Fitting a minibinder to a thioredoxin domain

A surface that mixes oily and charged groups poses a chemical problem: a binder must cover the nonpolar parts without taking water from polar groups that get no partner in return. The target here, a thioredoxin domain-containing protein from Gammaproteobacteria, presents such a surface, built largely from loops and helices.

Target sequence: MNSVSRLGCGLTWPILCFAVSMSIPCTLSADDGVLPEVSPTPAPPFSLHDPQGGRPQLQDYRGRVVIVNFWASWCVPCRRELPSMNRAWAELSTKGITMLAINLGDEVTAVKDFLSDFPIDFPVLLDQQGRTSQEWQVRGLPTTFVLNPQGEIVYRVVGEREWDDVVLLRKVKALLPGT

Starting binder, a helical protein of 69 residues: QRYEERMERYIRRVDRLLRTDRSLTRQERQNLRQFRNMLRFNMFDDDIFREFFDSLPSSAQRLILEVMQ

In silico complex, binder last:
């Protein structure tokens, strides 16, 4: 009883993947979950109307830490985070930190109706055509950005947070000049 | 492409309802405009839509389902 012969291998030369592994490290920073850090990138500019007829520009806030929140009236998690954002505003505004709420695409009357039920204690701006949200690459709501005094995005947050969380507030305050 | 064509179709149906249905309440009109706004900005996904939809009065829910048929 002769032992089993193995099947002949294919005689084509081996598939050589020349994976020249240039070990370019992917992002190595651990996400701490509360405020996901990003590489500092200049924020796209904007000039947006408020409901009272003003037209602030992003450049007006140079030298300040700025929290920029994108929201819409259909966004249930946006509504859910507002109480903690208002509490954060009450504390952070005393430190010279700015918070802005940029509404995506609602009519002015819909924004005013929303605010009568769900107050936003910090300035609201109107992105009625969605150009600013598109330039900021907002793909879901809420999305919130934290800018350093140089106008660079240093944190990008997708989804709701408790904005008065002690760790979150410490990270935002650490961006103030002279710290 | 097919996602965008579907969203545009829903938007046209919402706009038709808003223009032609004289029986819509103020609340129903606002809810249809909210839905239209979600569609305009590629924010439509199952979880976000479900949470929005579940927050609405039953009459607004029926109107939105009609649009999506």
């Amino acid at each position: 009883m002769n032992s089993v012969s193995r099947l002949g291998c294919g005689l084509t030369w081996p598939i050589l993947c020349f994976a020249v592994s240039m070990s370019i490290p992917c992002t190595l920073s651990a996400d701490d979950g509360v405020l996901p850090e990003v590489s500092p990138t200049p924020a796209p500019p904007f000039s947006l109307h408020d409901p009272q007829g003003g037209r602030p520009q992003l450049q007006d806030y140079r030298g300040r830490v700025v929290i920029v929140n994108f929201w819409a009236s259909w966004c249930v998690p946006c509504r859910r985070e507002l109480p903690s954002m208002n509490r954060a505003w009450a504390e952070l505004s005393t430190k010279g930190i700015t918070m802005l709420a940029i509404n995506l695409g609602d009519e002015v009357t819909a924004v005013k109706d929303f605010l009568s039920d769900f107050p936003i204690d910090f300035p609201v701006l109107l992105d009625q055509q969605g150009r600013t949200s598109q330039e900021w690459q907002v793909r879901g709501l809420p999305t919130t950005f934290v800018l350093n005094p140089q106008g660079e995005i240093v944190y990008r947050v997708v989804g709701e947070r408790e904005w008065d969380d002690v760790v979150l507030l410490r990270k935002v305050k650490a961006l103030l000049p002279g710290t | 492409q097919r996602y965008e064509e579907r969203m545009e179709r829903y938007i046209r149906r919402v706009d038709r309802l808003l223009r032609t249905d004289r029986s819509l309440t103020r609340q129903e009109r606002q809810n249809l405009r909210q839905f239209r706004n979600m569609l305009r900005f590629n924010m439509f996904d199952d979880d976000i839509f479900r949470e929005f939809f579940d927050s609405l009065p039953s009459s607004a829910q029926r109107l939105i389902l009609e649009v999506m048929q």

The binder's second helix lies along the target's Trp74, Leu104, Gly105 and Asp106 and reaches Asp113. A loop leads to the third helix, which faces the target's Trp74, Val76 and Arg80. All structures and effects on binding here are computational judgments from predicted complexes, not measurements.

Each mutant is made from the current lead, initially the starting binder, and compared with it. Substituted residues always belong to the binder, and the residues they touch belong to the target.

1. Q30K replaces Gln30 in the second helix, which hydrogen-bonds to Asp113, and F52V replaces Phe52 in the third, which rests against Trp74. The mutant is predicted to bind far less tightly than the current lead. No reliable binding arrangement emerges. Valine is probably too short to stand in for an aromatic ring against tryptophan, although the lysine may share responsibility.

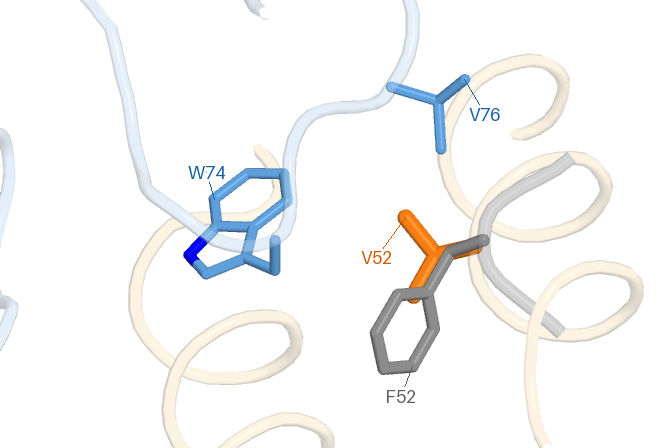
F52V beside the target's Trp74 and Val76, with the old side chain gray, the new one orange and target residues blue. Only one of the repeated predictions is pictured each time, with dashes for its possible hydrogen bonds; the text counts only contacts that most of the models share.

2. R40K alters Arg40, which grazes Gly105, Gln128 and Gln129 from the second helix. E51Y alters Glu51, which lies against Val76 and forms a salt bridge with Arg80 from the third. Modeling suggests a large loss of affinity, and the complex cannot be placed with confidence. Lysine keeps the charge at 40, whereas tyrosine removes Arg80's acidic partner, making E51Y the likelier cause.

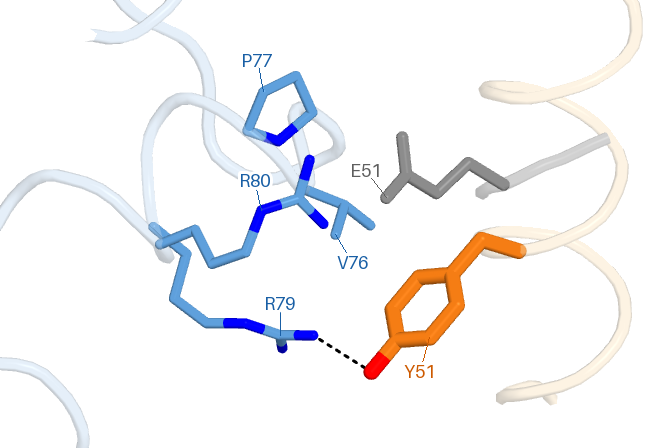
E51Y with the target's Val76, Pro77, Arg79 and Arg80.

3. Q30R changes the glutamine bonded to Asp113, while D47N neutralizes a third-helix aspartate with no stable target contact. If both are introduced, the computed verdict is improvement. Arg30 forms a salt bridge with the target's Asp117, and Asn47 stays uninvolved. A long cation plausibly suits this acidic stretch, though a contribution from D47N cannot be excluded. This mutant becomes the current lead.

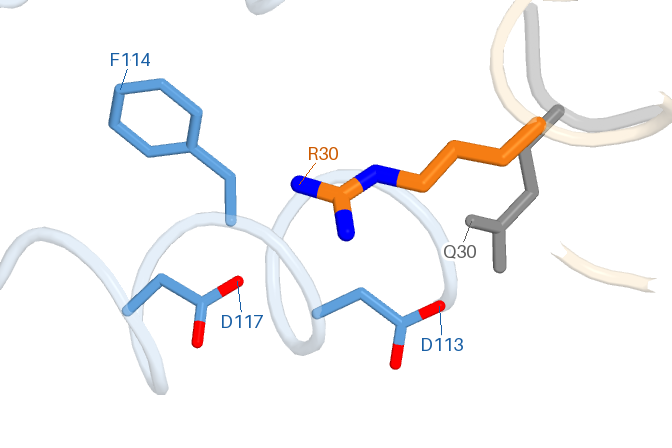
Q30R near the target's Asp113, Phe114 and Asp117.

4. F41I replaces a second-helix ring lying over Leu104, Gly105, Gln129 and Gly130, and F52L replaces the ring against Trp74. In the model, the pair seems strongly unfavorable to binding. Neither new side chain can be reliably located on the target. Both remain hydrophobic, so shape may be what matters: glycines leave backbone exposed, which a flat ring can cover better than a branched chain.

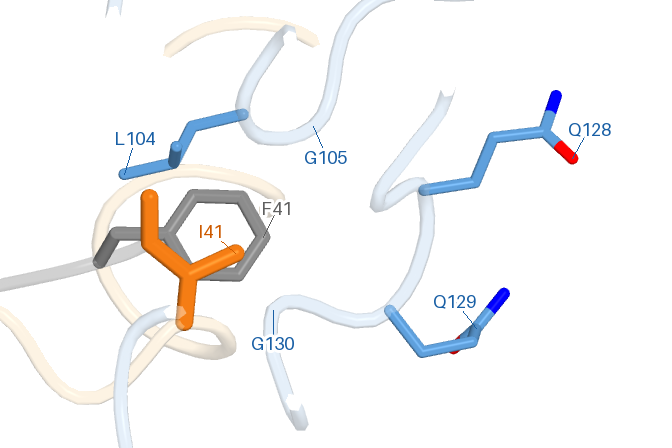
F41I with the target's Leu104, Gly105, Gln129 and Gly130.

5. M43R changes loop residue Met43, which touches Trp74, Leu104 and the stretch from Val138 to Leu141. I48M changes third-helix Ile48, which touches Trp74. With both, the binder is expected to bind more tightly. Arg43 holds no lasting contact, but Met48 reaches across Trp74, Cys75 and Pro77. The binder's Arg30 now pairs with Asp113 and its Asn37 nestles against Asp106, while its Phe41 leaves Gln129. Flexible methionine may fit this nonpolar patch better than isoleucine, but the two effects are not separated. This mutant is the new current lead.

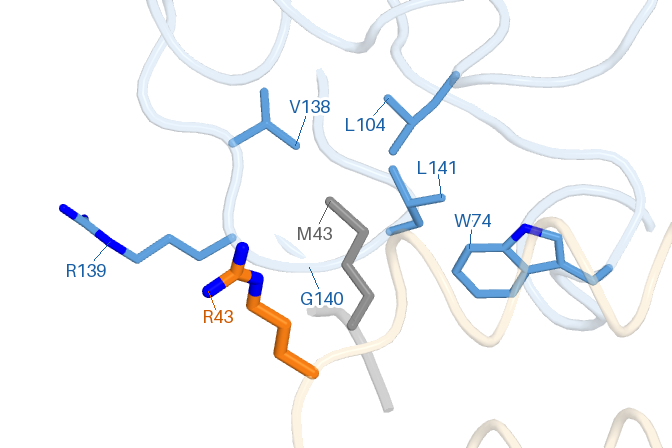
M43R with the target's Trp74, Leu104 and Val138 through Leu141.

6. R40K replaces an arginine that now hydrogen-bonds to the backbone of Gly105 and Gln128, and N42K replaces a loop asparagine leaning on Trp74. Together they probably impair binding in the model. Neither lysine keeps a stable contact. The binder's Phe41 trades Gly105 and Gly130 for Trp74, and its Met48 loses Cys75. Lysine preserves charge but lacks arginine's broad array of hydrogen-bond donors, which may explain part of the loss.

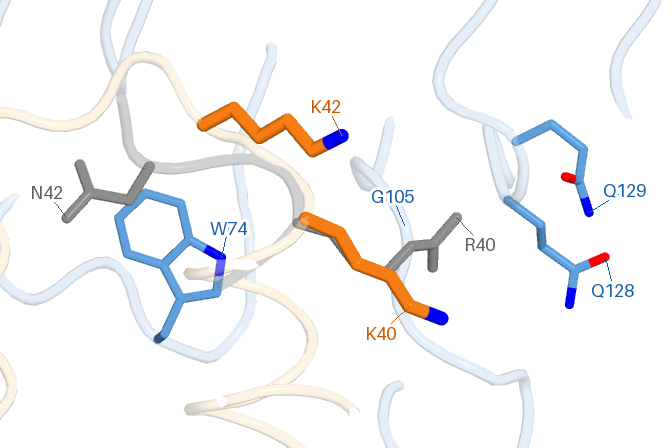
R40K and N42K near the target's Trp74, Gly105, Gln128 and Gln129.

7. F41L swaps out the ring over Leu104, Gly105 and Gly130, and F52D the ring against Trp74. This mutant is predicted to bind much less tightly than the current lead, with no dependable docking. Burying a carboxylate against tryptophan would be costly. However, valine and leucine at 52 also accompany large predicted losses, so the missing ring may matter more than the added charge.

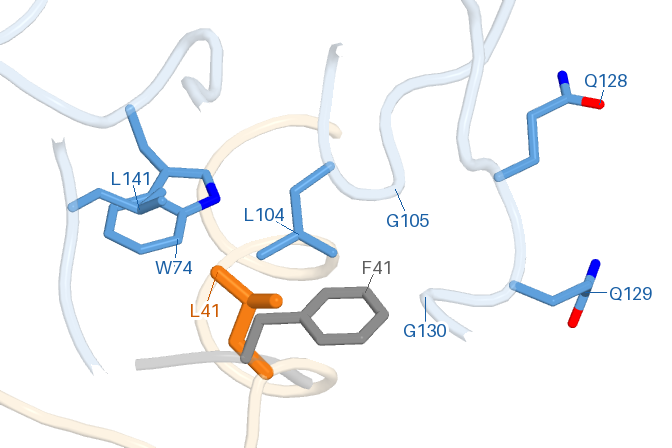
F41L, superposed on the current lead's complex, near the target's Trp74, Leu104, Gly105 and Gly130.

8. R30N shortens the arginine paired with Asp113, and Q34E charges a second-helix glutamine that brushes Ser73 and Trp74. Modeling suggests that affinity falls sharply. Asn30 only skims Asp113, while Glu34 remains as marginal as the glutamine. The lost salt bridge is a likely cause, perhaps compounded by an unpaired acid near the tryptophan.

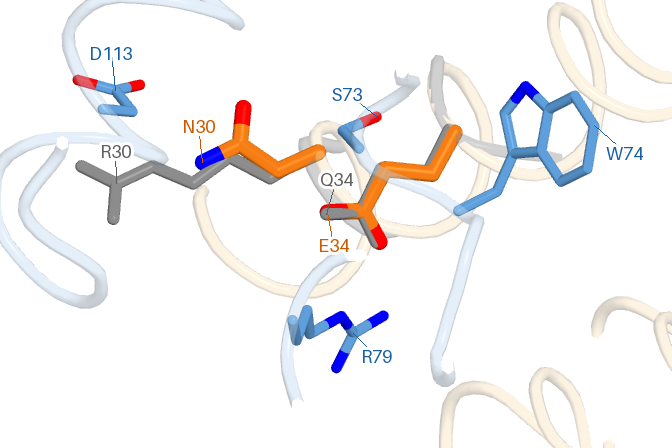
R30N and Q34E with the target's Ser73, Trp74, Arg79 and Asp113.

9. R30K exchanges the same arginine for another cation, and S55R enlarges a third-helix serine at the fringe of Val76 and Arg79. The computed verdict is impairment. Lys30 forms its salt bridge with Asp117 instead of Asp113. Arg55 gains contact with Val76 but sits close to the target's Arg79 and Arg80, where repulsion could outweigh the extra packing.

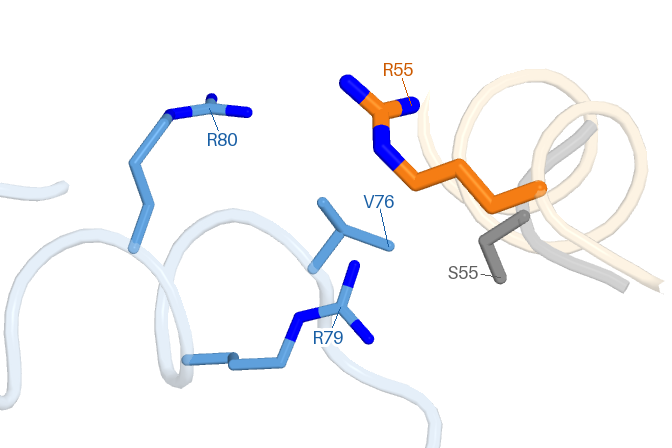
S55R beside the target's Val76, Arg79 and Arg80.

10. M48Y replaces the methionine spanning Trp74, Cys75 and Pro77, and E51T replaces the glutamate at Val76 and Arg80. The combination seems very unfavorable to predicted binding, and no trustworthy complex results. A rigid ring may not follow the contour that methionine does, and threonine cannot supply the salt bridge. Either could be responsible.

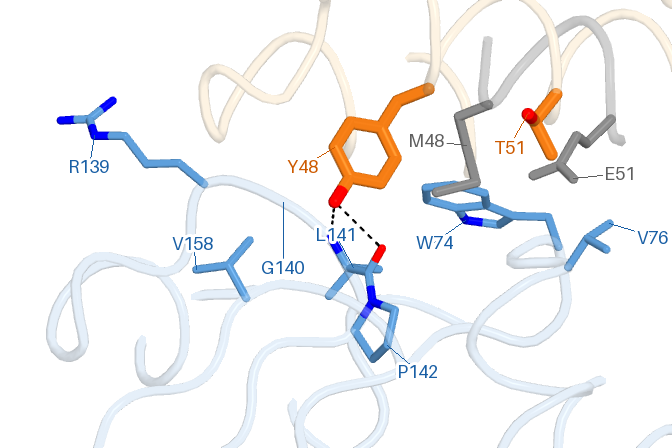
M48Y and E51T with target residues including Trp74, Val76, Gly140 and Leu141.

11. D15E lengthens a first-helix acid with no regular target contact, and N42G removes the loop side chain touching Trp74. The binder is expected to bind less tightly. Neither new residue engages the target. The binder's Asn37 loses Trp74, Gly105 and its bond to the Leu104 backbone. Both it and the binder's Arg36 turn to the target's Glu107, while the binder's Phe41 picks up Trp74. Glycine may loosen the loop and so disturb the preceding helix.

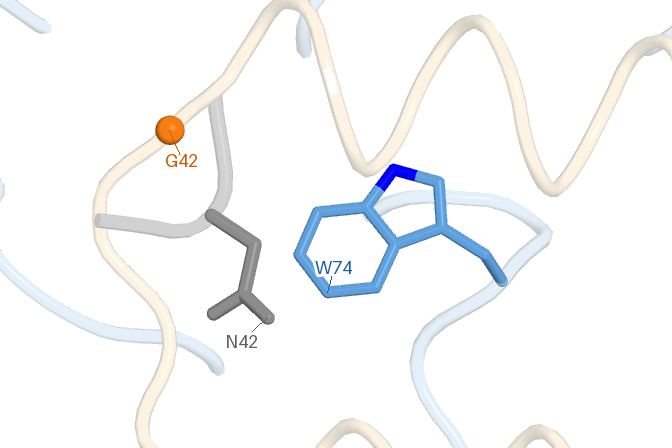
N42G next to the target's Trp74.

12. R33F changes a second-helix arginine in slight contact with Glu107, and E51T again replaces the partner of Arg80. In the model, these probably impair binding severely. The binder finds no convincing position. Each substitution removes a charge that complements the nearby target surface, though Glu51 has the firmer contact to lose.

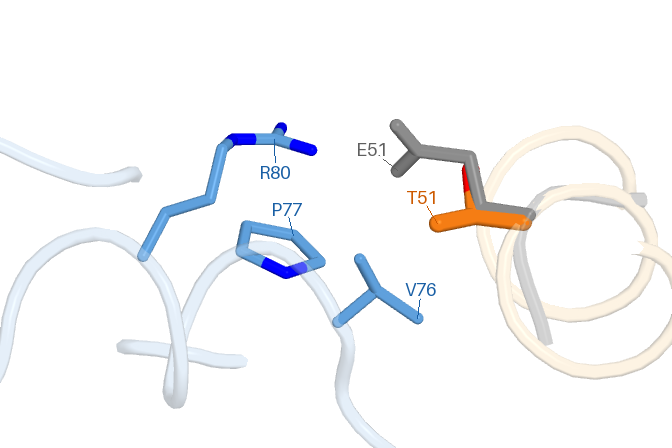
E51T, overlaid on the current lead's complex, with the target's Val76, Pro77 and Arg80.

13. M38Q replaces a second-helix methionine against Trp74, and F41D replaces the ring covering Leu104, Gly105 and Gly130. The mutant is predicted to bind far more weakly than the current lead, and its placement is unresolved. Both substitutions put polar groups where nonpolar ones were sheltered, so shedding water probably costs more than the contacts repay.

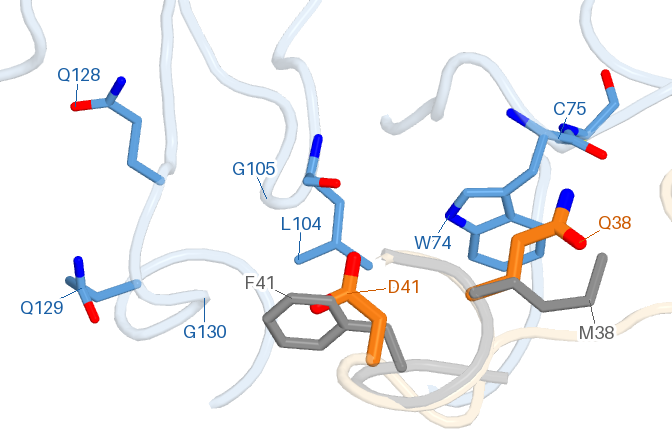
F41D and M38Q, overlaid on the current lead's complex, near the target's Trp74, Leu104, Gly105 and Gly130.

14. N37V replaces second-helix Asn37, which touches Trp74, Gly105 and Asp106 and hydrogen-bonds to Asp106 and the Leu104 backbone. E51W replaces the glutamate at Val76 and Arg80. Modeling suggests a steep drop in affinity. The binder adopts a different orientation, with Val37 against Leu104, Gly105 and Gln129, and Trp51 against Val76 and Pro77. Nonpolar contact apparently cannot replace the directional bonds that help position the helices.

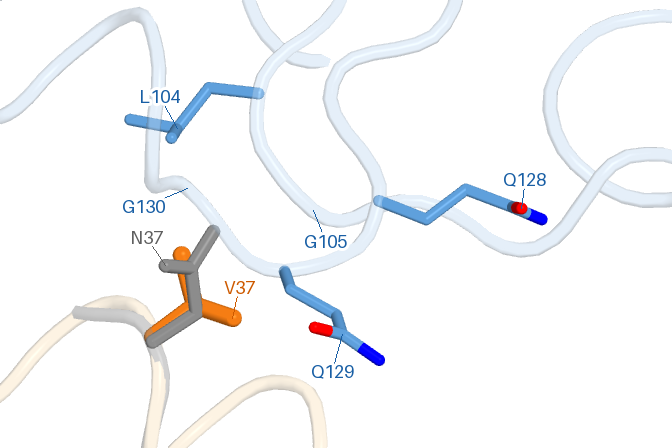
N37V near the target's Leu104, Gly105 and Gln129, with the old binder superposed on the mutant complex.

15. R30F replaces the arginine paired with Asp113, and M48W the methionine across Trp74, Cys75 and Pro77. The computed verdict is major impairment. Phe30 meets Ala110, Asp113 and Phe114 but cannot form a salt bridge. Trp48 touches Trp74 and Leu141, abandoning Cys75 and Pro77. On the binder, Gln34 bonds to the Ser73 backbone and Phe41 regains Gln129, but Arg40 releases Gln128. The added bulk seems a poor exchange for charge pairing and flexible fit.

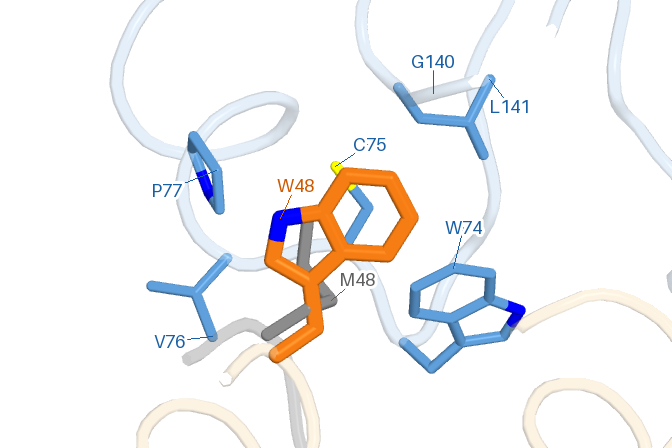
M48W with the target's Trp74, Cys75, Pro77 and Leu141.

16. R33F again replaces the arginine near Glu107, while E51Q turns the partner of Arg80 into a neutral amide. The pair seems highly unfavorable to modeled binding. Phe33 makes no stable contact, and the binder shifts: Gln51 moves to Trp74 and Leu141, bonding to the latter's backbone. The binder's Asn37 loses Trp74, Leu104 and Gly105, although its Gln34 gains Ser73 and Trp74 and its Phe41 gains Gln129. Glutamine nearly matches glutamate in shape, which points to the charge at 51, but R33F clouds that inference.

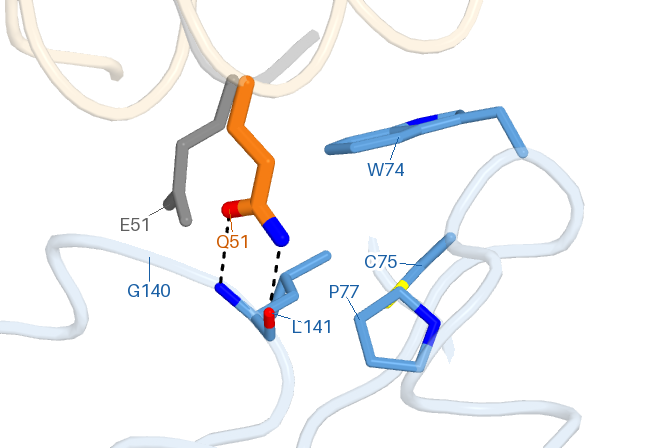
E51Q near the target's Trp74, Pro77 and Leu141, with the old binder superposed on the mutant complex.

The best design overall is mutant 5, carrying Q30R, M43R, D47N and I48M. Its interface is confidently modeled, and it is predicted to bind far better than the starting binder.

Final sequence: QRYEERMERYIRRVDRLLRTDRSLTRQERRNLRQFRNMLRFNRFDDNMFREFFDSLPSSAQRLILEVMQ

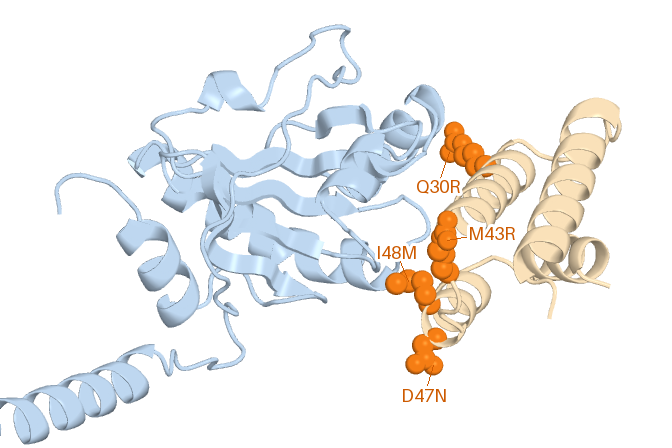
The final complex, with the target pale blue, the binder pale orange and side chains that differ from the start as orange spheres.

Because substitutions came in pairs, the preference at any single position remains an inference. The predictions favor surrounding the target's Trp74 with the binder's Met38, Asn42, Met48 and Phe52, with flexible methionine at 48 extending to Cys75 and Pro77. They favor a flat aromatic side chain at binder position 41, over the target's Leu104, Gly105 and Gly130.

Around this core, they favor precise polar partners: binder Asn37 for the target's Asp106 and Leu104 backbone, and binder Arg40 for the backbone of Gly105 and Gln128. The flanks call for opposite charges, with arginine at binder position 30 facing Asp113 and glutamate at 51 facing Arg80.

The changes to avoid, on these predictions, are smaller or charged replacements for Phe41 and Phe52, bulky rings at 48, lysine or glycine at 42, loss of the charge at 30 or 51, and a new cation at 55 beside the target's Arg79 and Arg80.